# Nanobody design review: Wag31

The target is the cell wall synthesis protein Wag31 from Mycobacteriaceae.

Target sequence: MGDGELTAEDLRNVTFEKPPWGKRGYDEKSVQDFVALAARRLDGRGHLSAEDVRAVRFNKPPFGKRGFDEQQVDALLDDIAAAIADLDA

Starting nanobody, numbered sequentially like the target: QVQLVESGGGLVQPGGSLRLSCAASGSTSNVKEMGWYRQAPGEQRESVASMFGETLPLYADSVKGRFTISRDNAKNTVALQMNSLKPEDTAVYYCHALSIYRGSTTDYWGQGTQVTVSS

Structure prediction before any mutation:
Amino acid sequence: MGDGELTAEDLRNVTFEKPPWGKRGYDEKSVQDFVALAARRLDGRGHLSAEDVRAVRFNKPPFGKRGFDEQQVDALLDDIAAAIADLDA
Amino acid sequence: QVQLVESGGGLVQPGGSLRLSCAASGSTSNVKEMGWYRQAPGEQRESVASMFGETLPLYADSVKGRFTISRDNAKNTVALQMNSLKPEDTAVYYCHALSIYRGSTTDYWGQGTQVTVSS
């Protein structure tokens, strides 16, 4: 990782914090499923594009759940889009 | 185990339309993406369109604006509306489903349905 490239293993090990007090984040299962789709792409499988990553939207979590911090998820999505763009270049 | 059954292929003139349909059965609760790949003779199988969840459609550049994917998760079906068909769309179209469970992914494939676009 000396050259800063995001890998599928990085995505399989990623964790997110809860959102700040008073806020609800993104639905946990939806984020986890999408991160798995992205890891698959970084392993050279599937067809997820950088444009697709920029288009993804996540719902709020179900009642009683706080979800994942939006800023942390959004930052990872930017890194994923960049990594996929490098594969497609 | 997920089984996929396609329908809707056939012969059509250039500029015509076809609608493909695919139904998934079996252990479908973890199917997170359904869609279509295609393969022409002598070519590698390539992605065409898929639906991740209910809200994120993914399209190959060559079909954007002409093909529309839709998914009915309650019925475990996916459909591909193919408009403005061209001879280069001629291929066997395979339904594909992606199961995701605890980060692990599994691919399932249909048997394929022929689409032929010819004058």

All structures and outcomes here come from model predictions, and none has been measured experimentally.

## The CDR2 and CDR3 surfaces

Step 1 swaps the binder's tyrosine 59 to glutamine in CDR2, which is predicted to be helpful. Neither side chain keeps a lasting contact with the target, and binder Ser47 loses its hydrogen bond to target His47, so the contacts do not explain the gain. This variant becomes the current lead.

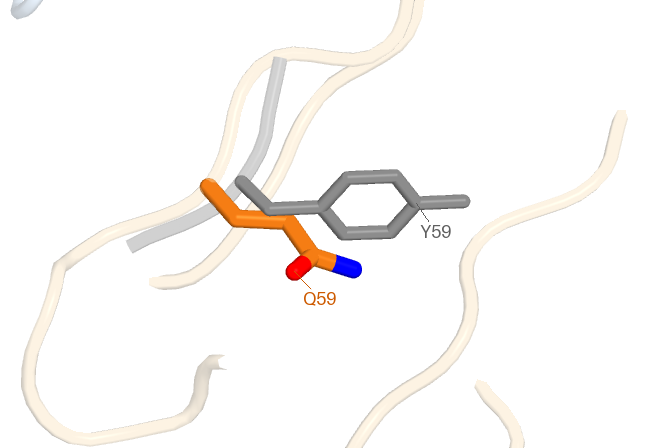
Tyrosine 59 to glutamine, with no target residue near enough to draw; in close-ups the old side chain is gray, the new one orange and target residues blue. Here and below, any dashes link polar atoms that lie close in one sampled model; some don't hold up in repeat predictions, and the text doesn't count them.

Step 2 changes leucine 98 to threonine in CDR3, and the predicted effect is very harmful. Leu98 rests against target Arg40, whose long stem can serve as a nonpolar surface. With threonine, the model cannot place the binder with confidence. A shorter, more polar side chain probably covers that surface poorly. The lead keeps leucine.

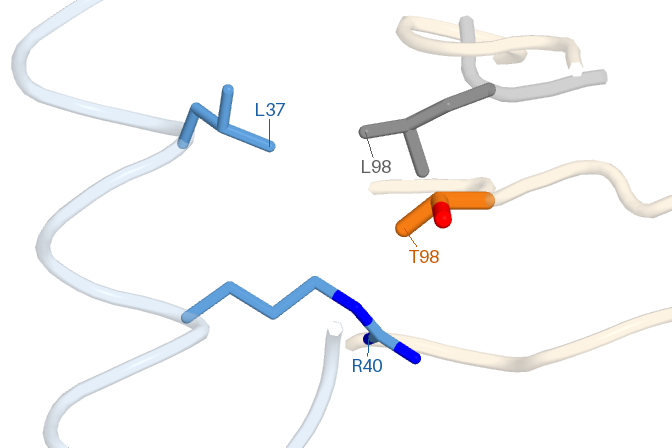
Leucine 98 to threonine, with target Leu37 and Arg40.

Step 3 combines two CDR2 swaps, phenylalanine 52 to valine and leucine 56 to valine. Together they are predicted to be very harmful. In the lead, Phe52 lies against target Asp33, Phe34 and Leu37, while Leu56 meets target Phe34, Ala55 and Val56. The variant has no reliable docked position. Both swaps remove bulk from a largely nonpolar patch, so either could be responsible, and neither is kept.

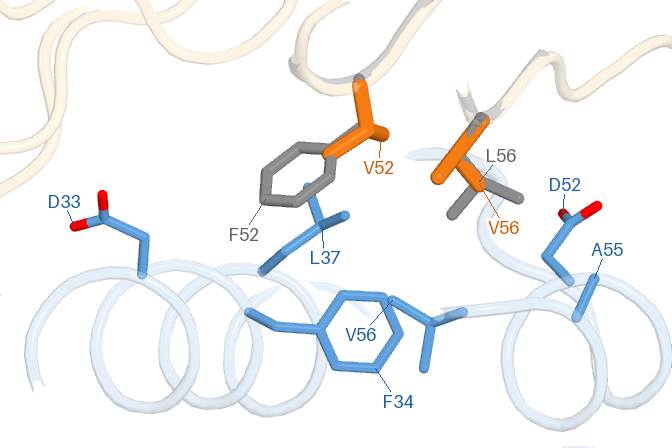
Phenylalanine 52 to valine and leucine 56 to valine, laid onto the earlier design's pose, with target Asp33, Phe34, Leu37, Ala55 and Val56.

In step 4, leucine 58 to isoleucine in CDR2 is predicted to be helpful. Both residues touch target His47, Leu48 and Asp52. Branching nearer the backbone may give a better fit, but the unchanged partners offer no clear reason. Ile58 joins Gln59 in the current lead.

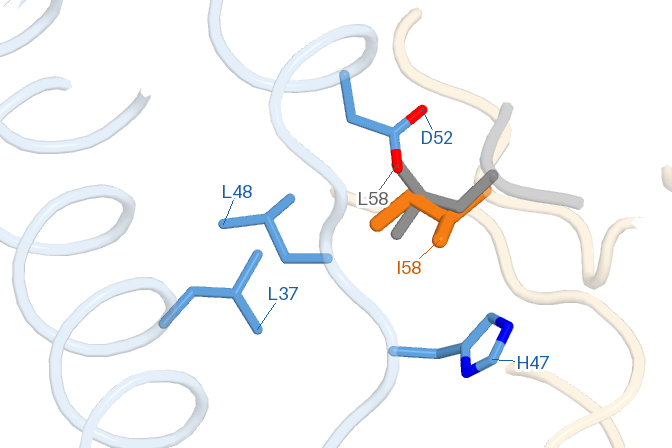
Leucine 58 to isoleucine, with target Leu37, His47, Leu48 and Asp52.

## The helical face around target Phe34 and Leu37

Step 5 pairs phenylalanine 52 to tyrosine with glycine 103 to proline in CDR3, a combination predicted to be very harmful. Tyr52 still meets target Phe34 and Leu37 and adds a hydrogen bond to the Phe34 backbone, but it no longer touches target Asp33. Pro103 loses glycine's faint contact with target Ala36. Binder Ile100 also leaves Ala36, while binder Arg102 reaches target Gln32. The hydroxyl may displace the ring, or proline may reshape CDR3; this pair cannot separate the two. Both swaps are dropped.

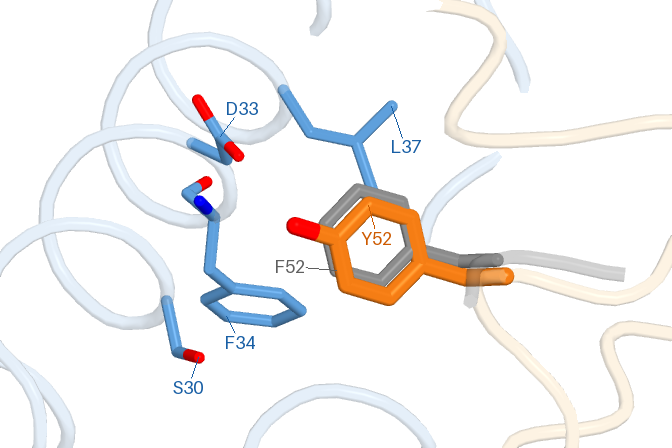
Phenylalanine 52 to tyrosine, with target Ser30, Asp33, Phe34 and Leu37.

Step 6 makes phenylalanine 52 to isoleucine along with leucine 98 to methionine. The prediction is again very harmful. The original residues cover target Asp33, Phe34, Leu37 and Arg40, and without them the binder's placement becomes uncertain. Both replacements are nonpolar, which suggests that shape matters at one or both sites. The lead stands.

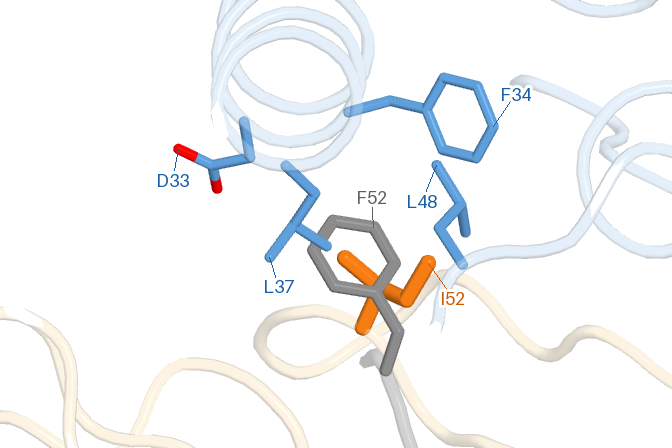
Phenylalanine 52 to isoleucine, with target Asp33, Phe34, Leu37 and Leu48.

Phenylalanine 52 to lysine, alone in step 7, is predicted to be very harmful. Lysine could in principle pair with target Asp33, yet no dependable complex emerges. Trading a flat ring for a flexible, charged chain probably sacrifices the fit against target Phe34 and Leu37. Phe52 stays.

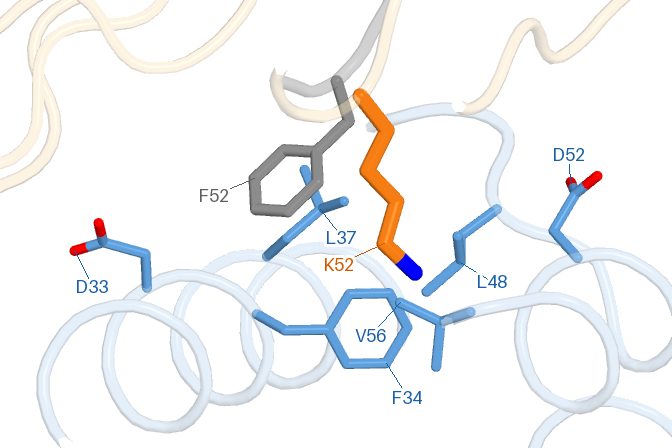
Phenylalanine 52 to lysine, laid onto the earlier design's pose, with target Asp33, Phe34, Leu37 and Leu48.

Step 8 turns the binder's glutamate 33 to tryptophan in CDR1, with a very harmful predicted result. Glu33 only grazes target Leu37, so a larger residue might seem to have room, but the model no longer settles on a binding arrangement. Crowding or loss of the acidic group could be the cause. The swap is discarded.

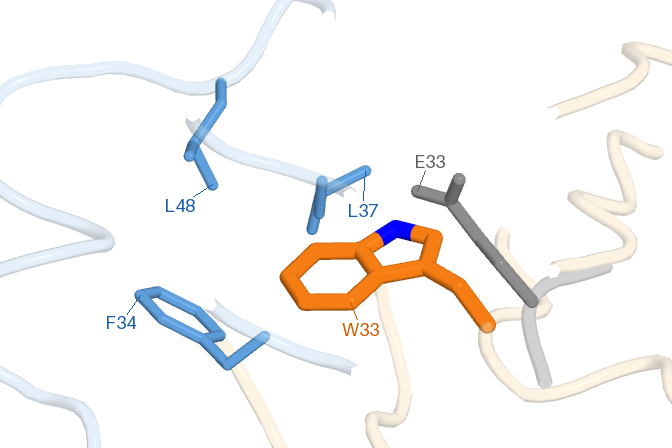
Glutamate 33 to tryptophan, with target Phe34, Leu37 and Leu48.

## The polar sites at target Asp52 and Arg40

Step 9 brings isoleucine 58 to histidine and glutamine 59 to serine, and the pair is predicted to be helpful. His58 stays against target His47 and Asp52, gives up target Leu48 and adds a hydrogen bond to Asp52. Ser59, like glutamine, has no persistent target contact, and binder Ile100 slips off target Ala36. A ring that can donate a hydrogen bond suits a neighbouring carboxylate, although the gain cannot be assigned to either swap alone. Both enter the current lead.

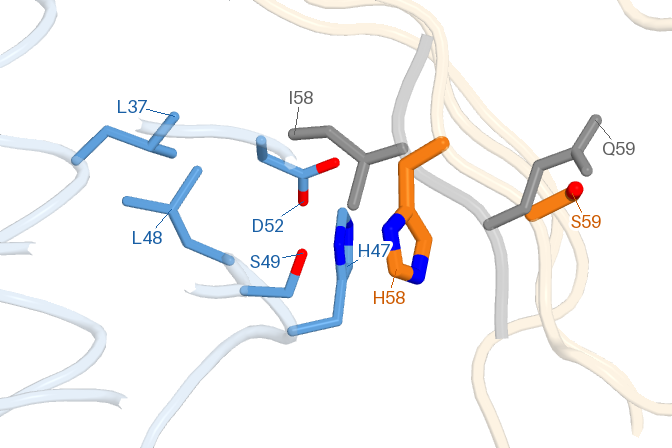
Isoleucine 58 to histidine and glutamine 59 to serine, with target His47, Leu48, Ser49 and Asp52.

For step 10, glutamate 33 to leucine comes with threonine 105 to glutamate in CDR3. This is predicted to be very harmful, though the new contacts look attractive. Leu33 sits firmly against target Leu37, where Glu33 only brushes Leu37 and His47. Glu105 replaces threonine's hydrogen bond to target Arg40 with salt bridges to Arg40 and Arg45, and binder Ile100 shifts from target Asp33 to Ala36. These contacts do not account for the loss, and neither swap is carried forward.

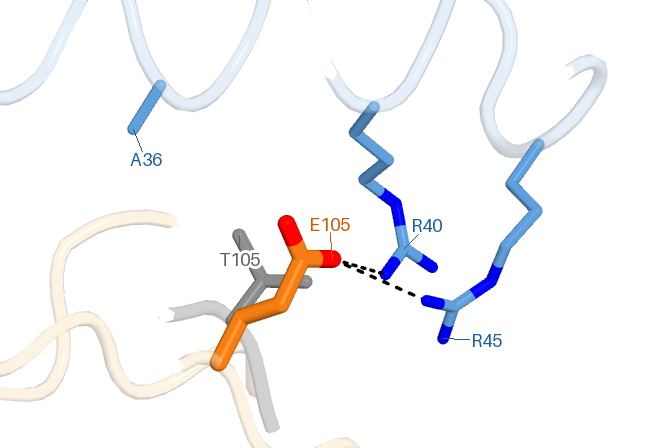
Threonine 105 to glutamate, with target Ala36, Arg40 and Arg45.

Step 11, histidine 58 to valine, is predicted to be very harmful. Valine still touches target Asp52 but loses the hydrogen bond to it and the contact with target His47. Leucine and isoleucine both reach His47 without that bond, so valine may simply be too short. The lead retains His58.

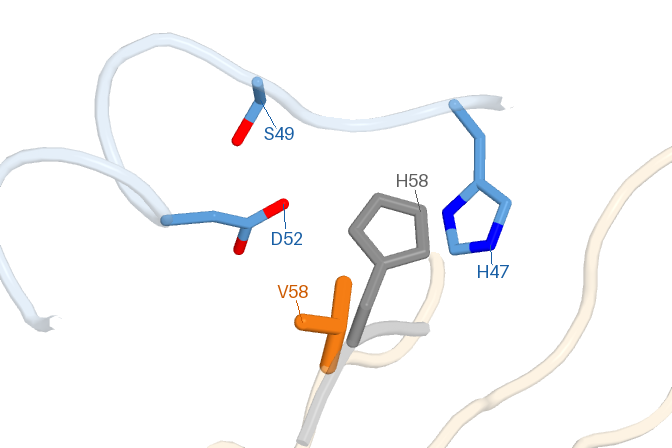
Histidine 58 to valine, with target His47, Ser49 and Asp52.

Step 12 takes leucine 98 to methionine by itself, and the model predicts it to be harmful. Met98 touches target Leu37 as well as Arg40, binder Ile100 regains target Ala36, and binder Asp107 forms a salt bridge with target Arg45. In CDR2, however, Leu56 loses target Ala55 and Val56, and His58 loses its hydrogen bond to target Asp52. The longer side chain may tilt the binder toward CDR3 at the expense of CDR2. Leucine remains.

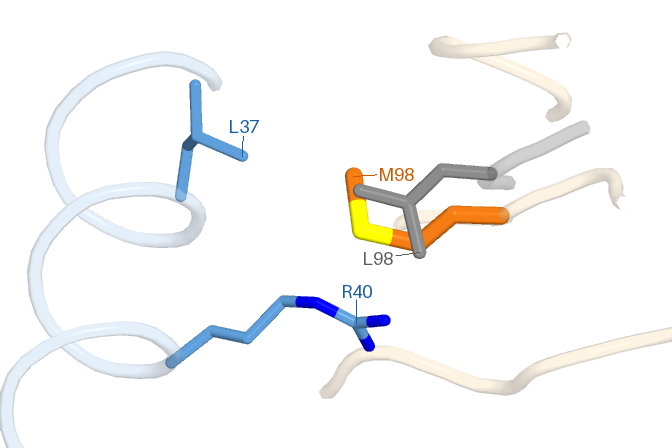
Leucine 98 to methionine, with target Leu37 and Arg40.

Step 13 repeats leucine 98 to threonine on the current lead, where it is also predicted to be very harmful. As in step 2, replacing the leucine beside target Arg40 leaves the docking unresolved. The intervening CDR2 swaps do not compensate, and the lead is unchanged.

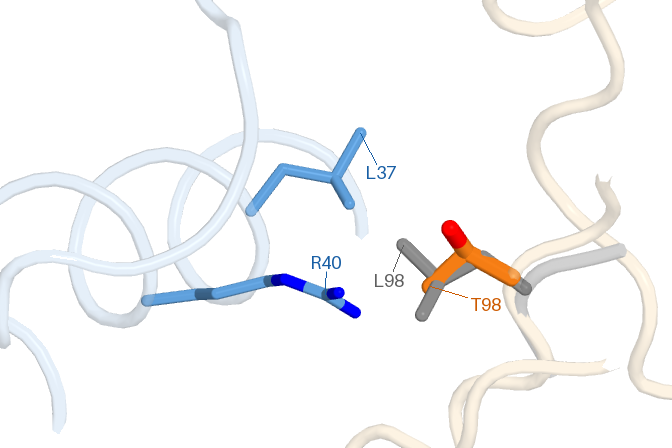
Leucine 98 to threonine, with target Leu37 and Arg40.

## Where CDR1 and CDR2 meet the target

Step 14 joins glutamate 33 to leucine with histidine 58 to leucine, for a very harmful predicted outcome. Leu33 only skims target Leu37. Leu58 touches target His47, Leu48 and Asp52 but cannot form histidine's hydrogen bond. Binder Ser50 loses its hydrogen bond to target His47, and binder Lys64 its salt bridge to target Glu51. A new backbone hydrogen bond from binder Ser59 to target His47 and the return of Ile100 to target Ala36 apparently do not make up for this. Leu33 also appears in step 10, making it a suspect, though it is never tested alone. Neither swap survives.

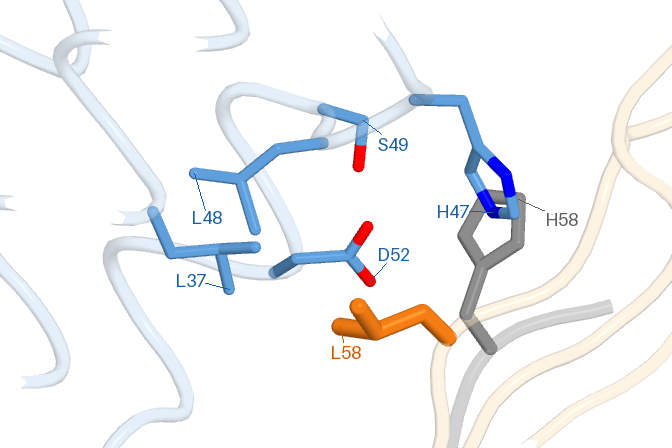
Histidine 58 to leucine, with target His47, Leu48, Ser49 and Asp52.

In step 15, glutamate 33 to glutamine and phenylalanine 52 to histidine are together predicted to be very harmful. Gln33 preserves the light contacts with target Leu37 and His47, while His52 keeps Leu37 but loses target Asp33 and Phe34. The smaller, more polar ring is a plausible cause, though removing the charge at binder position 33 may also matter. Both are set aside.

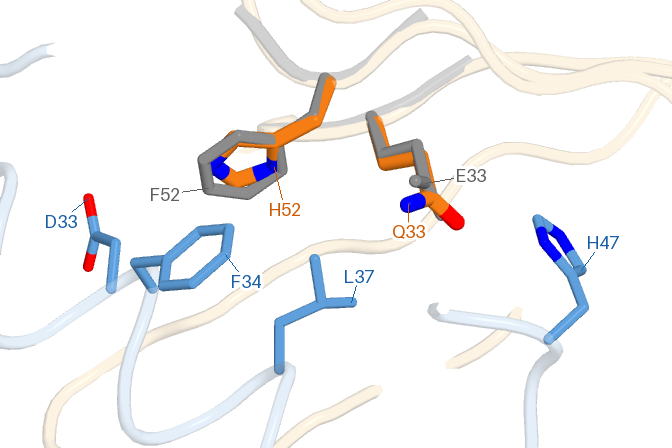
Phenylalanine 52 to histidine and glutamate 33 to glutamine, with target Asp33, Phe34, Leu37 and His47.

Step 16 swaps leucine 56 to threonine, which is predicted to be very harmful. Leu56 nestles against target Asp52, Ala55 and Val56, whereas Thr56 holds no consistent contact. This patch seems to need a longer nonpolar side chain, and the lead keeps leucine.

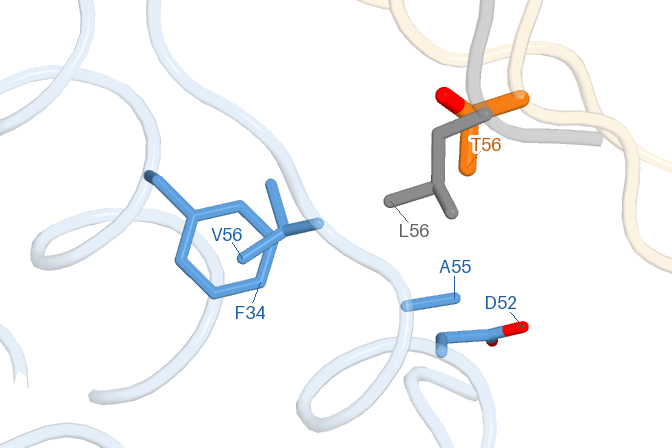
Leucine 56 to threonine, with target Phe34, Asp52, Ala55 and Val56.

## The interface as a whole

The best design is the lead from step 9, which differs from the start by leucine 58 to histidine and tyrosine 59 to serine. It is predicted to be far better than the starting nanobody, and its interface is modelled with confidence.

Final sequence: QVQLVESGGGLVQPGGSLRLSCAASGSTSNVKEMGWYRQAPGEQRESVASMFGETLPHSADSVKGRFTISRDNAKNTVALQMNSLKPEDTAVYYCHALSIYRGSTTDYWGQGTQVTVSS

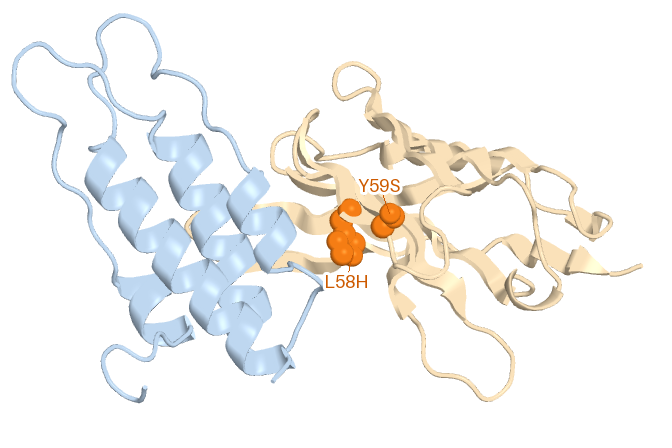
The final complex, with the target pale blue, the binder pale orange and the side chains that differ from the start as orange spheres.

The predictions favor three nonpolar anchors on the binder: phenylalanine at 52 against target Asp33, Phe34 and Leu37, leucine at 56 against target Ala55 and Val56, and leucine at 98 against target Arg40. Binder position 58 appears to need enough reach to span target His47 and Asp52, and histidine does so while adding a hydrogen bond. Position 59 accepts a small polar residue.

Polar contacts surround these anchors. Binder Lys32 pairs with target Asp33, Ser50 with target His47, Lys64 with target Glu51, and Thr105 and Asp107 with target Arg40. Of these binder positions only 105 is varied, and never alone, so their individual worth is unknown.

The predictions argue against shortening the anchors, putting a charge at binder position 52, or lengthening position 98 to methionine. They also favor leaving binder Glu33 in place: it makes little contact, yet every variant replacing it fares far worse, though only tryptophan is tested alone. An extra salt bridge or hydrogen bond is not enough reason to keep a swap, since several variants gain one and are still predicted to be harmful.